# Mutating a minibinder against a bacterial DUF4242 domain-containing protein

Our target was a bacterial DUF4242 domain-containing protein: MYIVVEHTITNPDVFFGLASRVAEAPSGINALQFFPSVSKDRAVCLWEAKSIDALKGFLEHLTAQSSRNTYYTVDSTKAMGLPSKKSAA

We began with this minibinder: MSREQERVIEEMEEVMEEMLRDMRRRGVSEREVRQIGMFMRMFLTYASLSENLRNLRRVLRLLREQRRRGRFSKRSMARLFGRMSRILKS

The two are predicted to dock like this:
């Protein structure tokens, strides 16, 4: 499923320095899109994962010192602009 | 951010886009290309926060070397991001 994560970034140096750690996400947890704000105090991300709970299990520890996160599942039947699906299970 | 820092960041972005094109030519899946591209953009944001122009230039050189070697697996890219991050912290 597709999940949107909205970050309120409290520590930009820590948050944006996580790229190498995010690049090693477990199988089935995939970052797809990343939209940081110009002021670097917010970012919106699109993820693919089995559930919000699975994604939280990866992200909450990783971002605990740098952002507050909110999550919602995307209605993929009504969404526009989602990445093309070429992934296999 | 100074004009010089902006130019170095723009050069990094150009090299990263070339690497993504190289990956597509080598048959890397579009899914993996998008994932690595997203991490590159996240790193560019991190790099834009640096005030150390010397370290930014070192990162750019390392990025160009990685592209020249042509190794673009997920593992090799993760190692590259780690090395670049350590340079920016130094």
């Amino acid at each position: 499923m597709y999940i949107v994560v909205e970050h309120t970034i409290t520590n930009p140096d820590v948050f944006f320095g996580l790229a190498s750690r995010v690049a090693e996400a477990p199988s089935g947890i995939n970052a797809l899109q990343f939209f940081p704000s110009v002021s670097k105090d917010r970012a919106v991300c699109l993820w693919e994962a089995k559930s919000i709970d699975a994604l939280k299990g990866f992200l909450e520890h990783l971002t605990a010192q740098s952002s507050r996160n909110t999550y919602y599942t995307v209605d993929s039947t009504k969404a526009m602009g989602l990445p093309s699906k070429k992934s296999a299970a | 951010m100074s004009r010089e820092q902006e130019r170095v960041i723009e050069e990094m972005e150009e090299v990263m886009e070339e690497m993504l094109r190289d990956m597509r030519r080598r048959g890397v899946s579009e899914r993996e290309v998008r994932q690595i591209g997203m991490f590159m953009r996240m790193f560019l944001t991190y790099a834009s926060l640096s005030e150390n122009l010397r370290n930014l230039r070192r990162v750019l050189r390392l990025l160009r070397e990685q592209r020249r070697r042509g190794r673009f697996s997920k593992r090799s890219m993760a190692r590259l991001f780690g090395r670049m991050s350590r340079i920016l912290k130094s």

Every structure and binding effect here was computed, not measured.

## R to F at position 41, Y to F at position 46

The first mutant introduced two phenylalanines into the binder's second helix. R41 had grazed target F34, and Y46 had rested against target F16 and G17.

Predicted binding was about the same, so the starting design remained our reference, the best design so far. F46 kept the tyrosine's partners, suggesting that the hydroxyl added little. F41 found no steady partner.

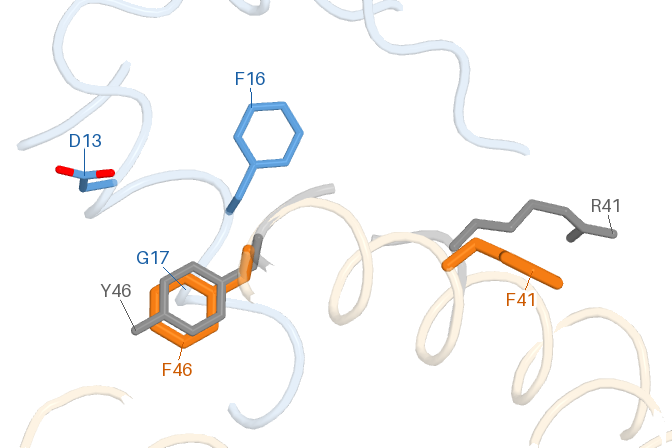
Phenylalanines at positions 41 and 46, with old side chains gray, new ones orange, and target D13, F16 and G17 blue. In every panel, a dashed line is a polar contact in that particular model; only those that persist from model to model count as bonds in the text.

## M to L at position 42, F to Q at position 43

Binder M42 lay among the target's hydrophobic L18, A19, V22 and F34, while its neighbor F43 only brushed A19.

The modelled interaction got weaker, and we kept the reference. The mutant could not be placed reliably, so contacts offered no explanation. Perhaps branched leucine fitted less well than flexible methionine, though the polar glutamine may also have mattered.

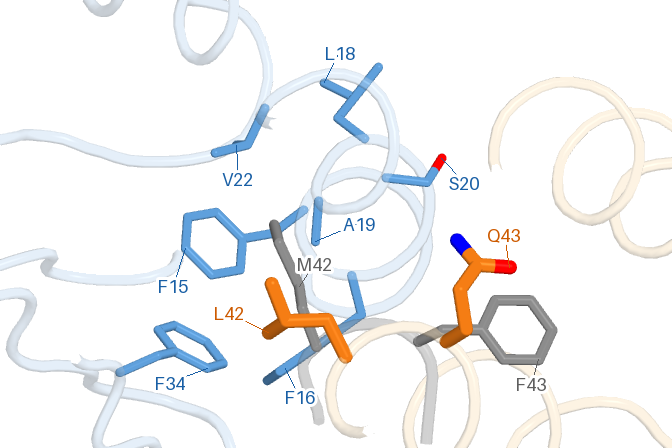
Leucine at position 42 and glutamine at 43, with target L18, A19, V22 and F34.

## T to W at position 45, L to V at position 49, K to G at position 74

Binder T45 and L49 both touched target F16 and K40, and L49 also reached P12. On the binder's fourth helix, K74 skimmed target A23.

By the model, this mutant was less likely to bind, and it was dropped. Without a trustworthy bound structure, we could only speculate: tryptophan might crowd the interface, valine fall short, or glycine loosen its helix.

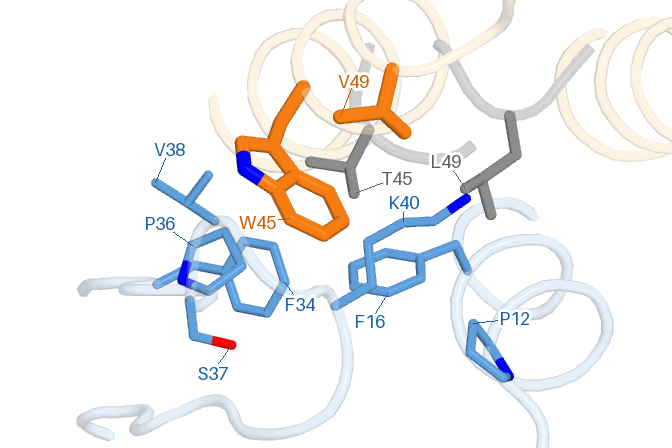
Tryptophan at position 45 and valine at 49, with target P12, F16 and K40.

## F to G at position 39, L to M at position 49

The ring of binder F39 sat against target V22, A23 and A31, while L49 met target P12, F16 and K40.

Predicted binding was far stronger, and this became the reference. G39 hardly touched target A19, but binder Q35 now reached target A23 and A31 and hydrogen-bonded to the V22 backbone. M49 kept leucine's partners and added target D13. Removing the ring may have let the helix settle closer, although neither mutation was tested alone.

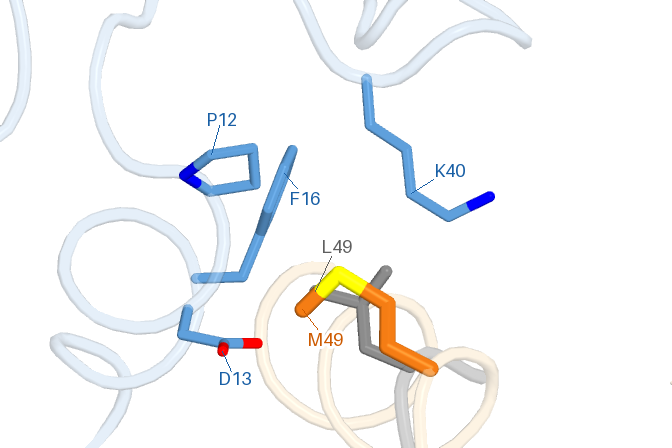
L to M at position 49, with target P12, D13, F16 and K40.

## Y to F at position 46

Here just a hydroxyl was removed from binder Y46, which now lay against target D13, F16 and G17.

The modelled interaction was essentially unchanged, and the reference stood. Phenylalanine touched the same residues, so the ring apparently sufficed for those contacts.

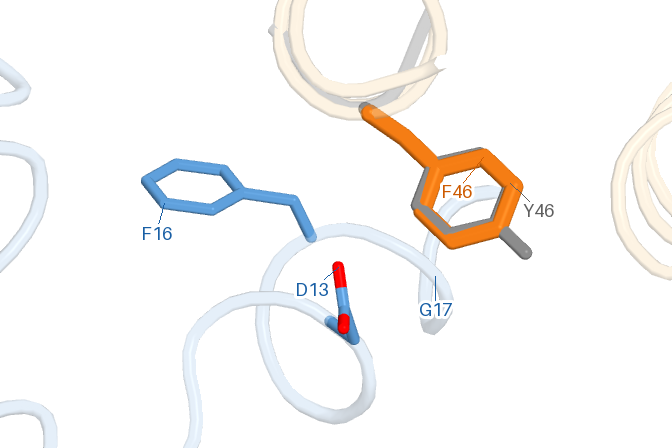
Y to F at position 46, with target D13, F16 and G17.

## M to V at position 38

Next, valine replaced binder M38, whose long side chain had touched target V22, A31, F34 and W47.

This mutant was more likely to bind, by the model, and we carried it forward. V38 lay along target A31, L32, Q33 and F34. A compact hydrophobic group probably suited this strand, with less flexibility to give up on binding.

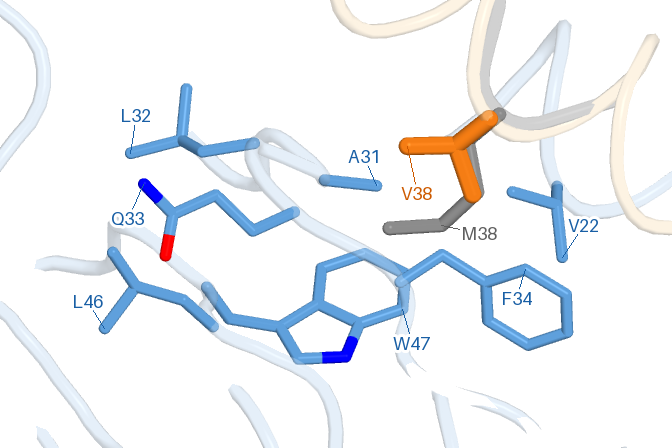
M to V at position 38, with target A31, L32, Q33 and F34.

## M to F at position 16, R to S at position 41, S to L at position 85

These mutations fell on three binder helices. M16 had no steady target contact, R41 leaned on target F34, and S85 grazed target G17.

The modelled interaction got stronger, giving us a new reference. S41 still touched F34, L85 sat more fully against G17, and binder R34 gained a hydrogen bond to the target's L32 backbone. Binder position 16 still had no steady partner. Less bulk at 41 or more coverage at 85 could have helped, but their effects were inseparable.

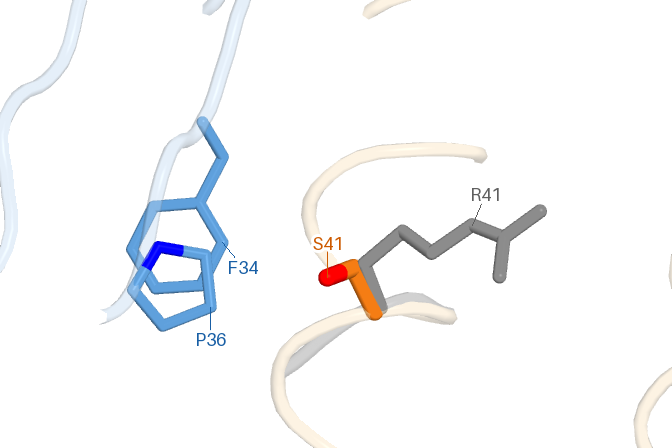
R to S at position 41, with target F34 and P36.

## G to L at position 39, M to S at position 42, M to H at position 49

Binder G39 lightly touched target A19. M42 nestled among target F16, L18, A19, V22 and F34, and M49 met target P12, F16 and K40.

Predicted binding was far weaker, and the reference stayed. No dependable bound arrangement emerged. Plausibly, serine left a hydrophobic patch uncovered while leucine added unwelcome bulk, and histidine may have contributed too.

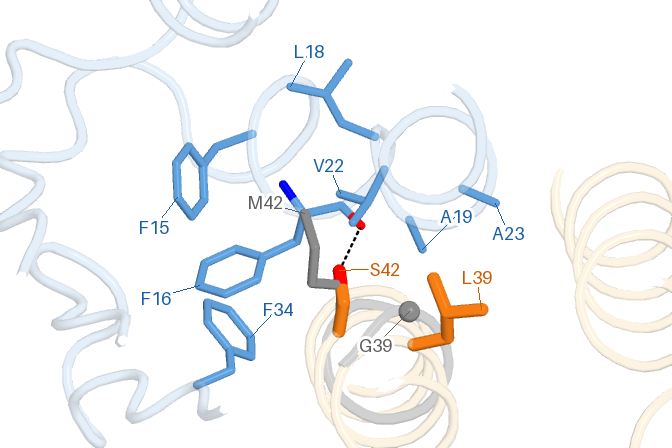
Leucine at position 39 and serine at 42, with target F16, A19, V22 and F34.

## Q to L at position 35, F to L at position 81

Binder Q35 touched target N30 and A31 and hydrogen-bonded to the V22 and A31 backbones, the latter through its own backbone. F81 covered target A19, S20 and A23.

With both leucines, predicted binding was stronger, and the mutant became the reference. L35 reached target A25 and W47, while L81 kept only S20. Meanwhile, binder R31 traded its salt bridge with target E48 for hydrogen bonds to the loop backbone at A25, P26 and I29. The new hydrophobic contact and this rearrangement may together explain the gain.

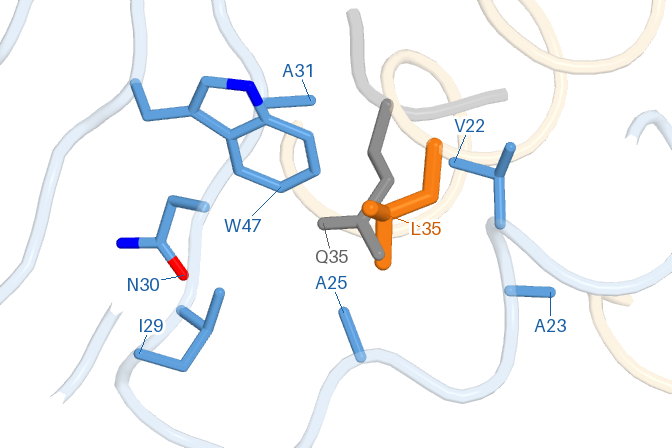
Q to L at position 35, with target V22, A25, N30 and W47.

## T to I at position 45, Y to S at position 46

Binder T45 contacted target F16 and K40, and Y46 spread over target D13, F16 and G17.

By the model, binding was about as likely as before, so neither mutation was kept. I45 added target P36, while S46 exchanged the ring's contacts for a hydrogen bond to the target's F16 backbone. Gains and losses may have cancelled.

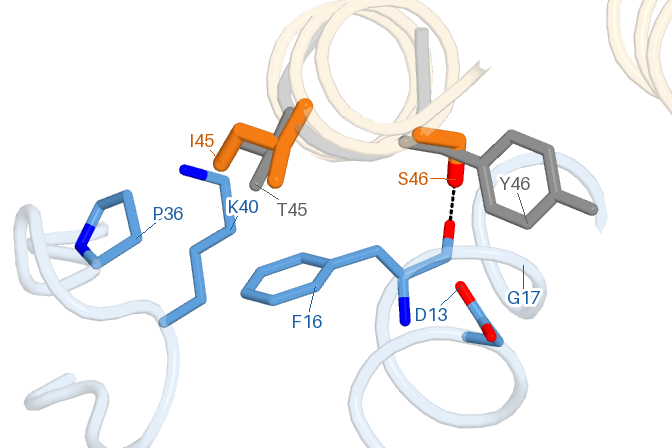
Isoleucine at position 45 and serine at 46, with target F16, P36 and K40.

## R to H at position 31, T to W at position 45

Binder R31 hydrogen-bonded to target N30 and to the backbone of A25, P26 and I29. T45 still rested on target F16 and K40.

The modelled interaction got much weaker, and we set the mutant aside. H31 merely touched N30, presumably too short to bond with the loop. W45 added target P36 and V38, but that extra contact either failed to compensate or brought crowding of its own.

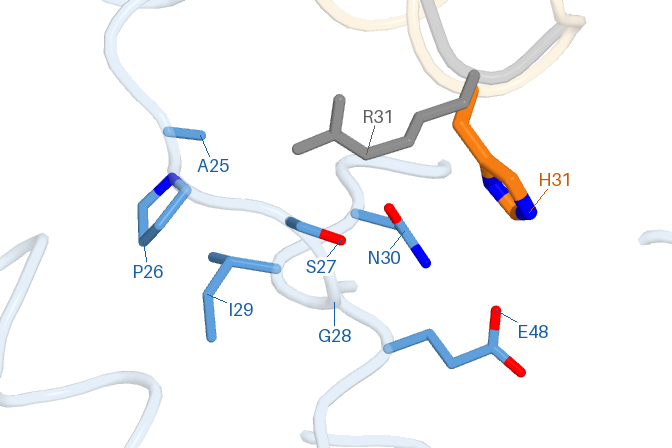
R to H at position 31, with target A25, P26, I29 and N30.

## R to Q at position 31, G to I at position 39, S to A at position 48

Again we started with binder R31 holding the target loop. G39 brushed target A19 and V22, and S48 just reached target K40.

This combination was less likely to bind, by the model, and the reference held. Q31 bonded to target N30 but lost the loop backbone. I39 pressed against target A19, V22 and A23, A48 had no steady partner, and binder L35 left target A25 and W47. Lost reach at 31 and added bulk at 39 were both plausible causes.

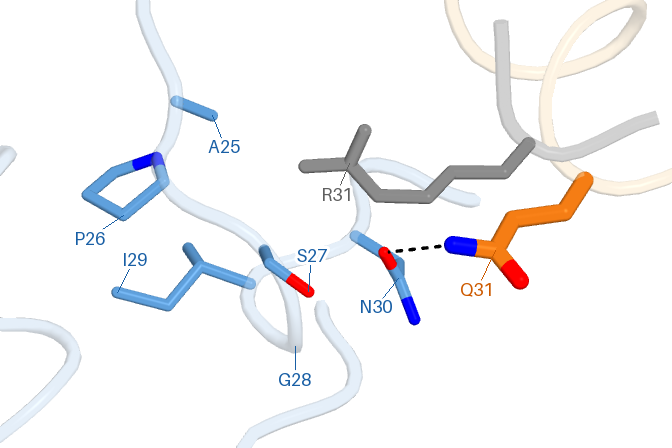
R to Q at position 31, with target A25, P26, I29 and N30.

## L to W at position 35

This single mutation put a large aromatic group where binder L35 had met target A25 and W47.

Predicted binding was weaker, so leucine stayed. W35 touched target V22, A23, A25 and N30 and bonded to the V22 backbone, but lost W47. Binder R31 abandoned the loop backbone and returned to target E48. The bigger ring seemed to disrupt its neighbor's hydrogen bonds, outweighing its own new contacts.

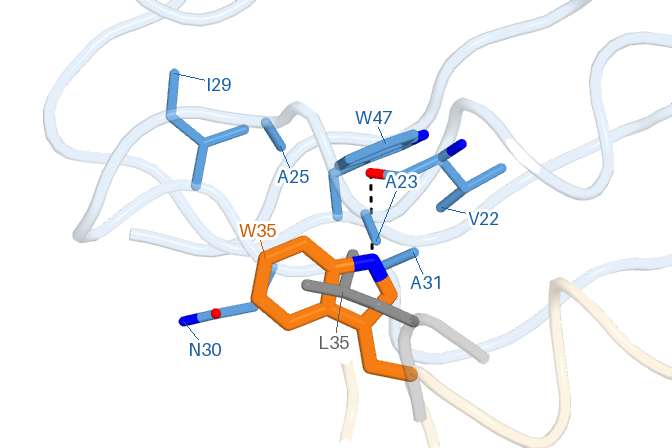
L to W at position 35, with target V22, A25, N30 and W47.

## F to I at position 43

Isoleucine now replaced binder F43, which had only glancing contact with target F16 and A19.

We saw little change in predicted binding and kept the reference. I43 just skimmed A19, suggesting that this peripheral position did not need a ring.

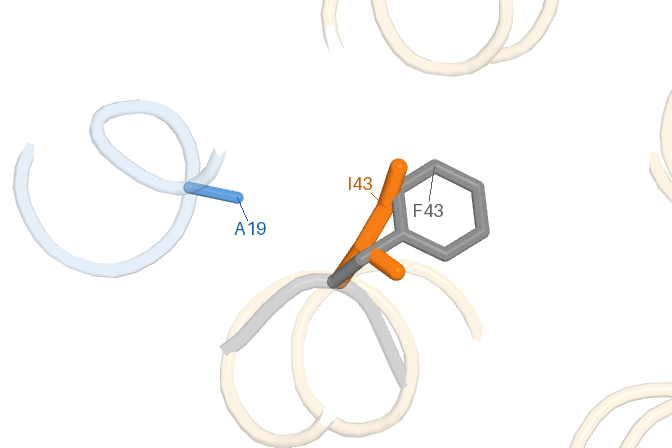
F to I at position 43, with target A19.

## R to A at position 34, M to I at position 42, F to L at position 43

Binder R34 lay against target A31 and L32, bonding to the latter's backbone. M42 touched target F15, F16, L18, A19, V22 and F34, while F43 grazed F16 and A19.

The modelled interaction got weaker, and the mutant was discarded. A34 lost the hydrogen bond, I42 retained only target F16, A19 and F34, and L43 brushed A19. Binder L35 also lost target A25 and W47. Since position 43 had tolerated isoleucine, the shorter residues at 34 and 42 were the likelier causes.

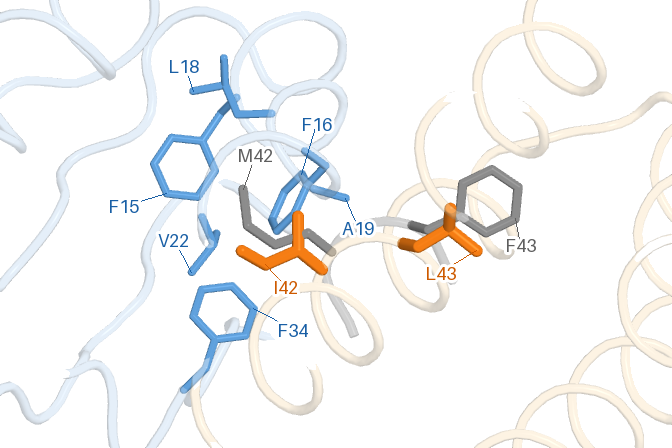
Isoleucine at position 42 and leucine at 43, with target F15, L18, A19 and F34.

## G to N at position 39, F to I at position 43

Both binder residues touched the target only lightly, G39 at A19 and V22, and F43 at F16 and A19.

By the model, the mutant was far less likely to bind, leaving the reference in place. Both new side chains met target A19, and binder L35 lost target W47. Because isoleucine alone had been neutral, suspicion fell on asparagine, which probably forced a polar group into a tight, hydrophobic space.

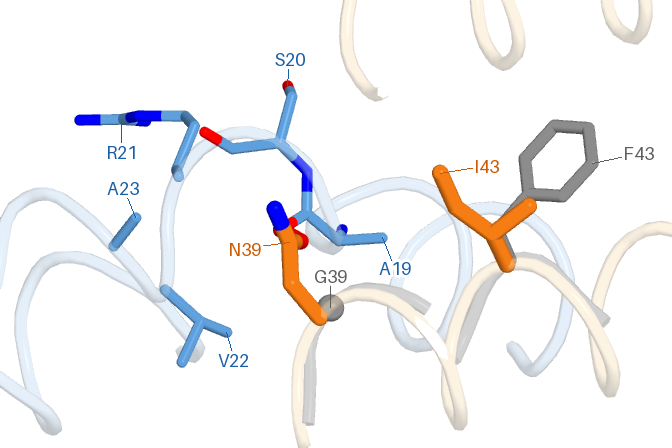
Asparagine at position 39 and isoleucine at 43, with target A19, V22 and A23.

## S to W at position 41, T to F at position 45, L to T at position 85

Binder S41 sat against target F34, T45 against target F16 and K40, and L85 against target G17.

Predicted binding was much weaker, and none of these mutations was kept. Despite its size, W41 scarcely touched F34. F45 added target P36, T85 only grazed G17, and binder L35 lost target W47. Two large rings a turn apart may have propped the helix away, though threonine could have shared the blame.

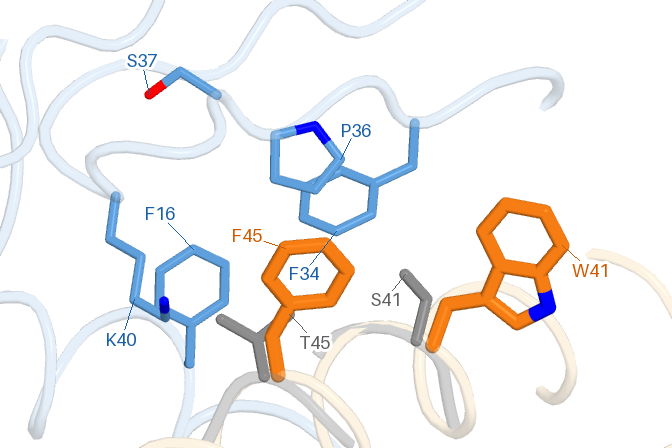
Tryptophan at position 41 and phenylalanine at 45, with target F16, F34, P36 and K40.

## L to Q at position 85

Here polar glutamine replaced binder L85, which had rested on target G17.

The modelled interaction held about steady, and the reference was retained. Q85 kept that contact and added a hydrogen bond to the G17 backbone, which perhaps only repaid the cost of shedding water.

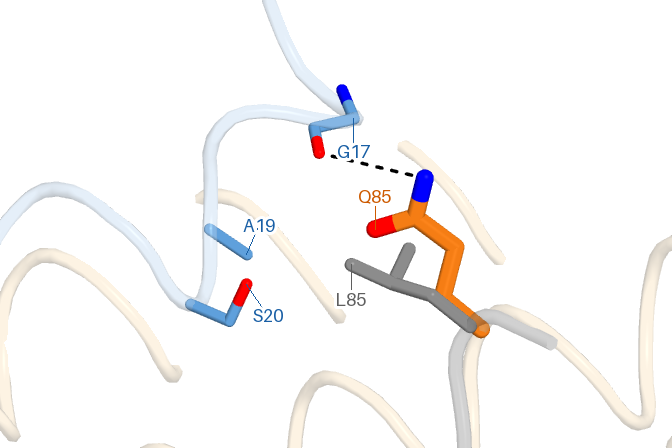
L to Q at position 85, with target G17, A19 and S20.

## What this target wanted from a binder

The best design overall was the reference established by the leucines at positions 35 and 81: MSREQERVIEEMEEVFEEMLRDMRRRGVSEREVRLIGVGMSMFLTYASMSENLRNLRRVLRLLREQRRRGRFSKRSMARLLGRMLRILKS

It carried F16, L35, V38, G39, S41, M49, L81 and L85 as its new residues. Its interface was confidently modelled, and its predicted binding was far stronger than the starting design's.

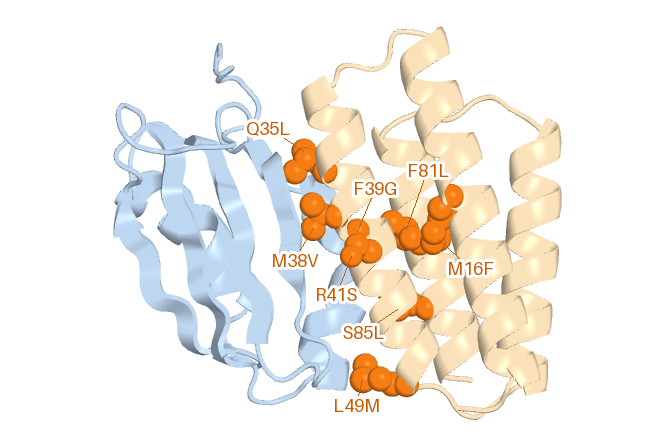
The final complex, with the target pale blue, the binder pale orange, and side chains that differ from the start as orange spheres.

The predictions favored an interface carried by the binder's second helix. At one end, arginines at 31 and 34 reached the target backbone, and leucine at 35 met target A25 and W47. In the middle, they favored compact valine at 38, glycine at 39, small serine at 41, and flexible methionine at 42 in the target's hydrophobic patch. Farther along, a modest side chain at 45 and methionine at 49 lay against target F16 and K40. Binder positions 43, 46 and 85 tolerated some variety.

The predictions argued against shortening 31 or 34, replacing methionine at 42, filling the space at 39, putting tryptophan at 35, or placing large rings at 45, although most of that evidence came from combined mutations. Overall, they favored side chains sized to let the whole helix fit over larger ones that merely added contacts.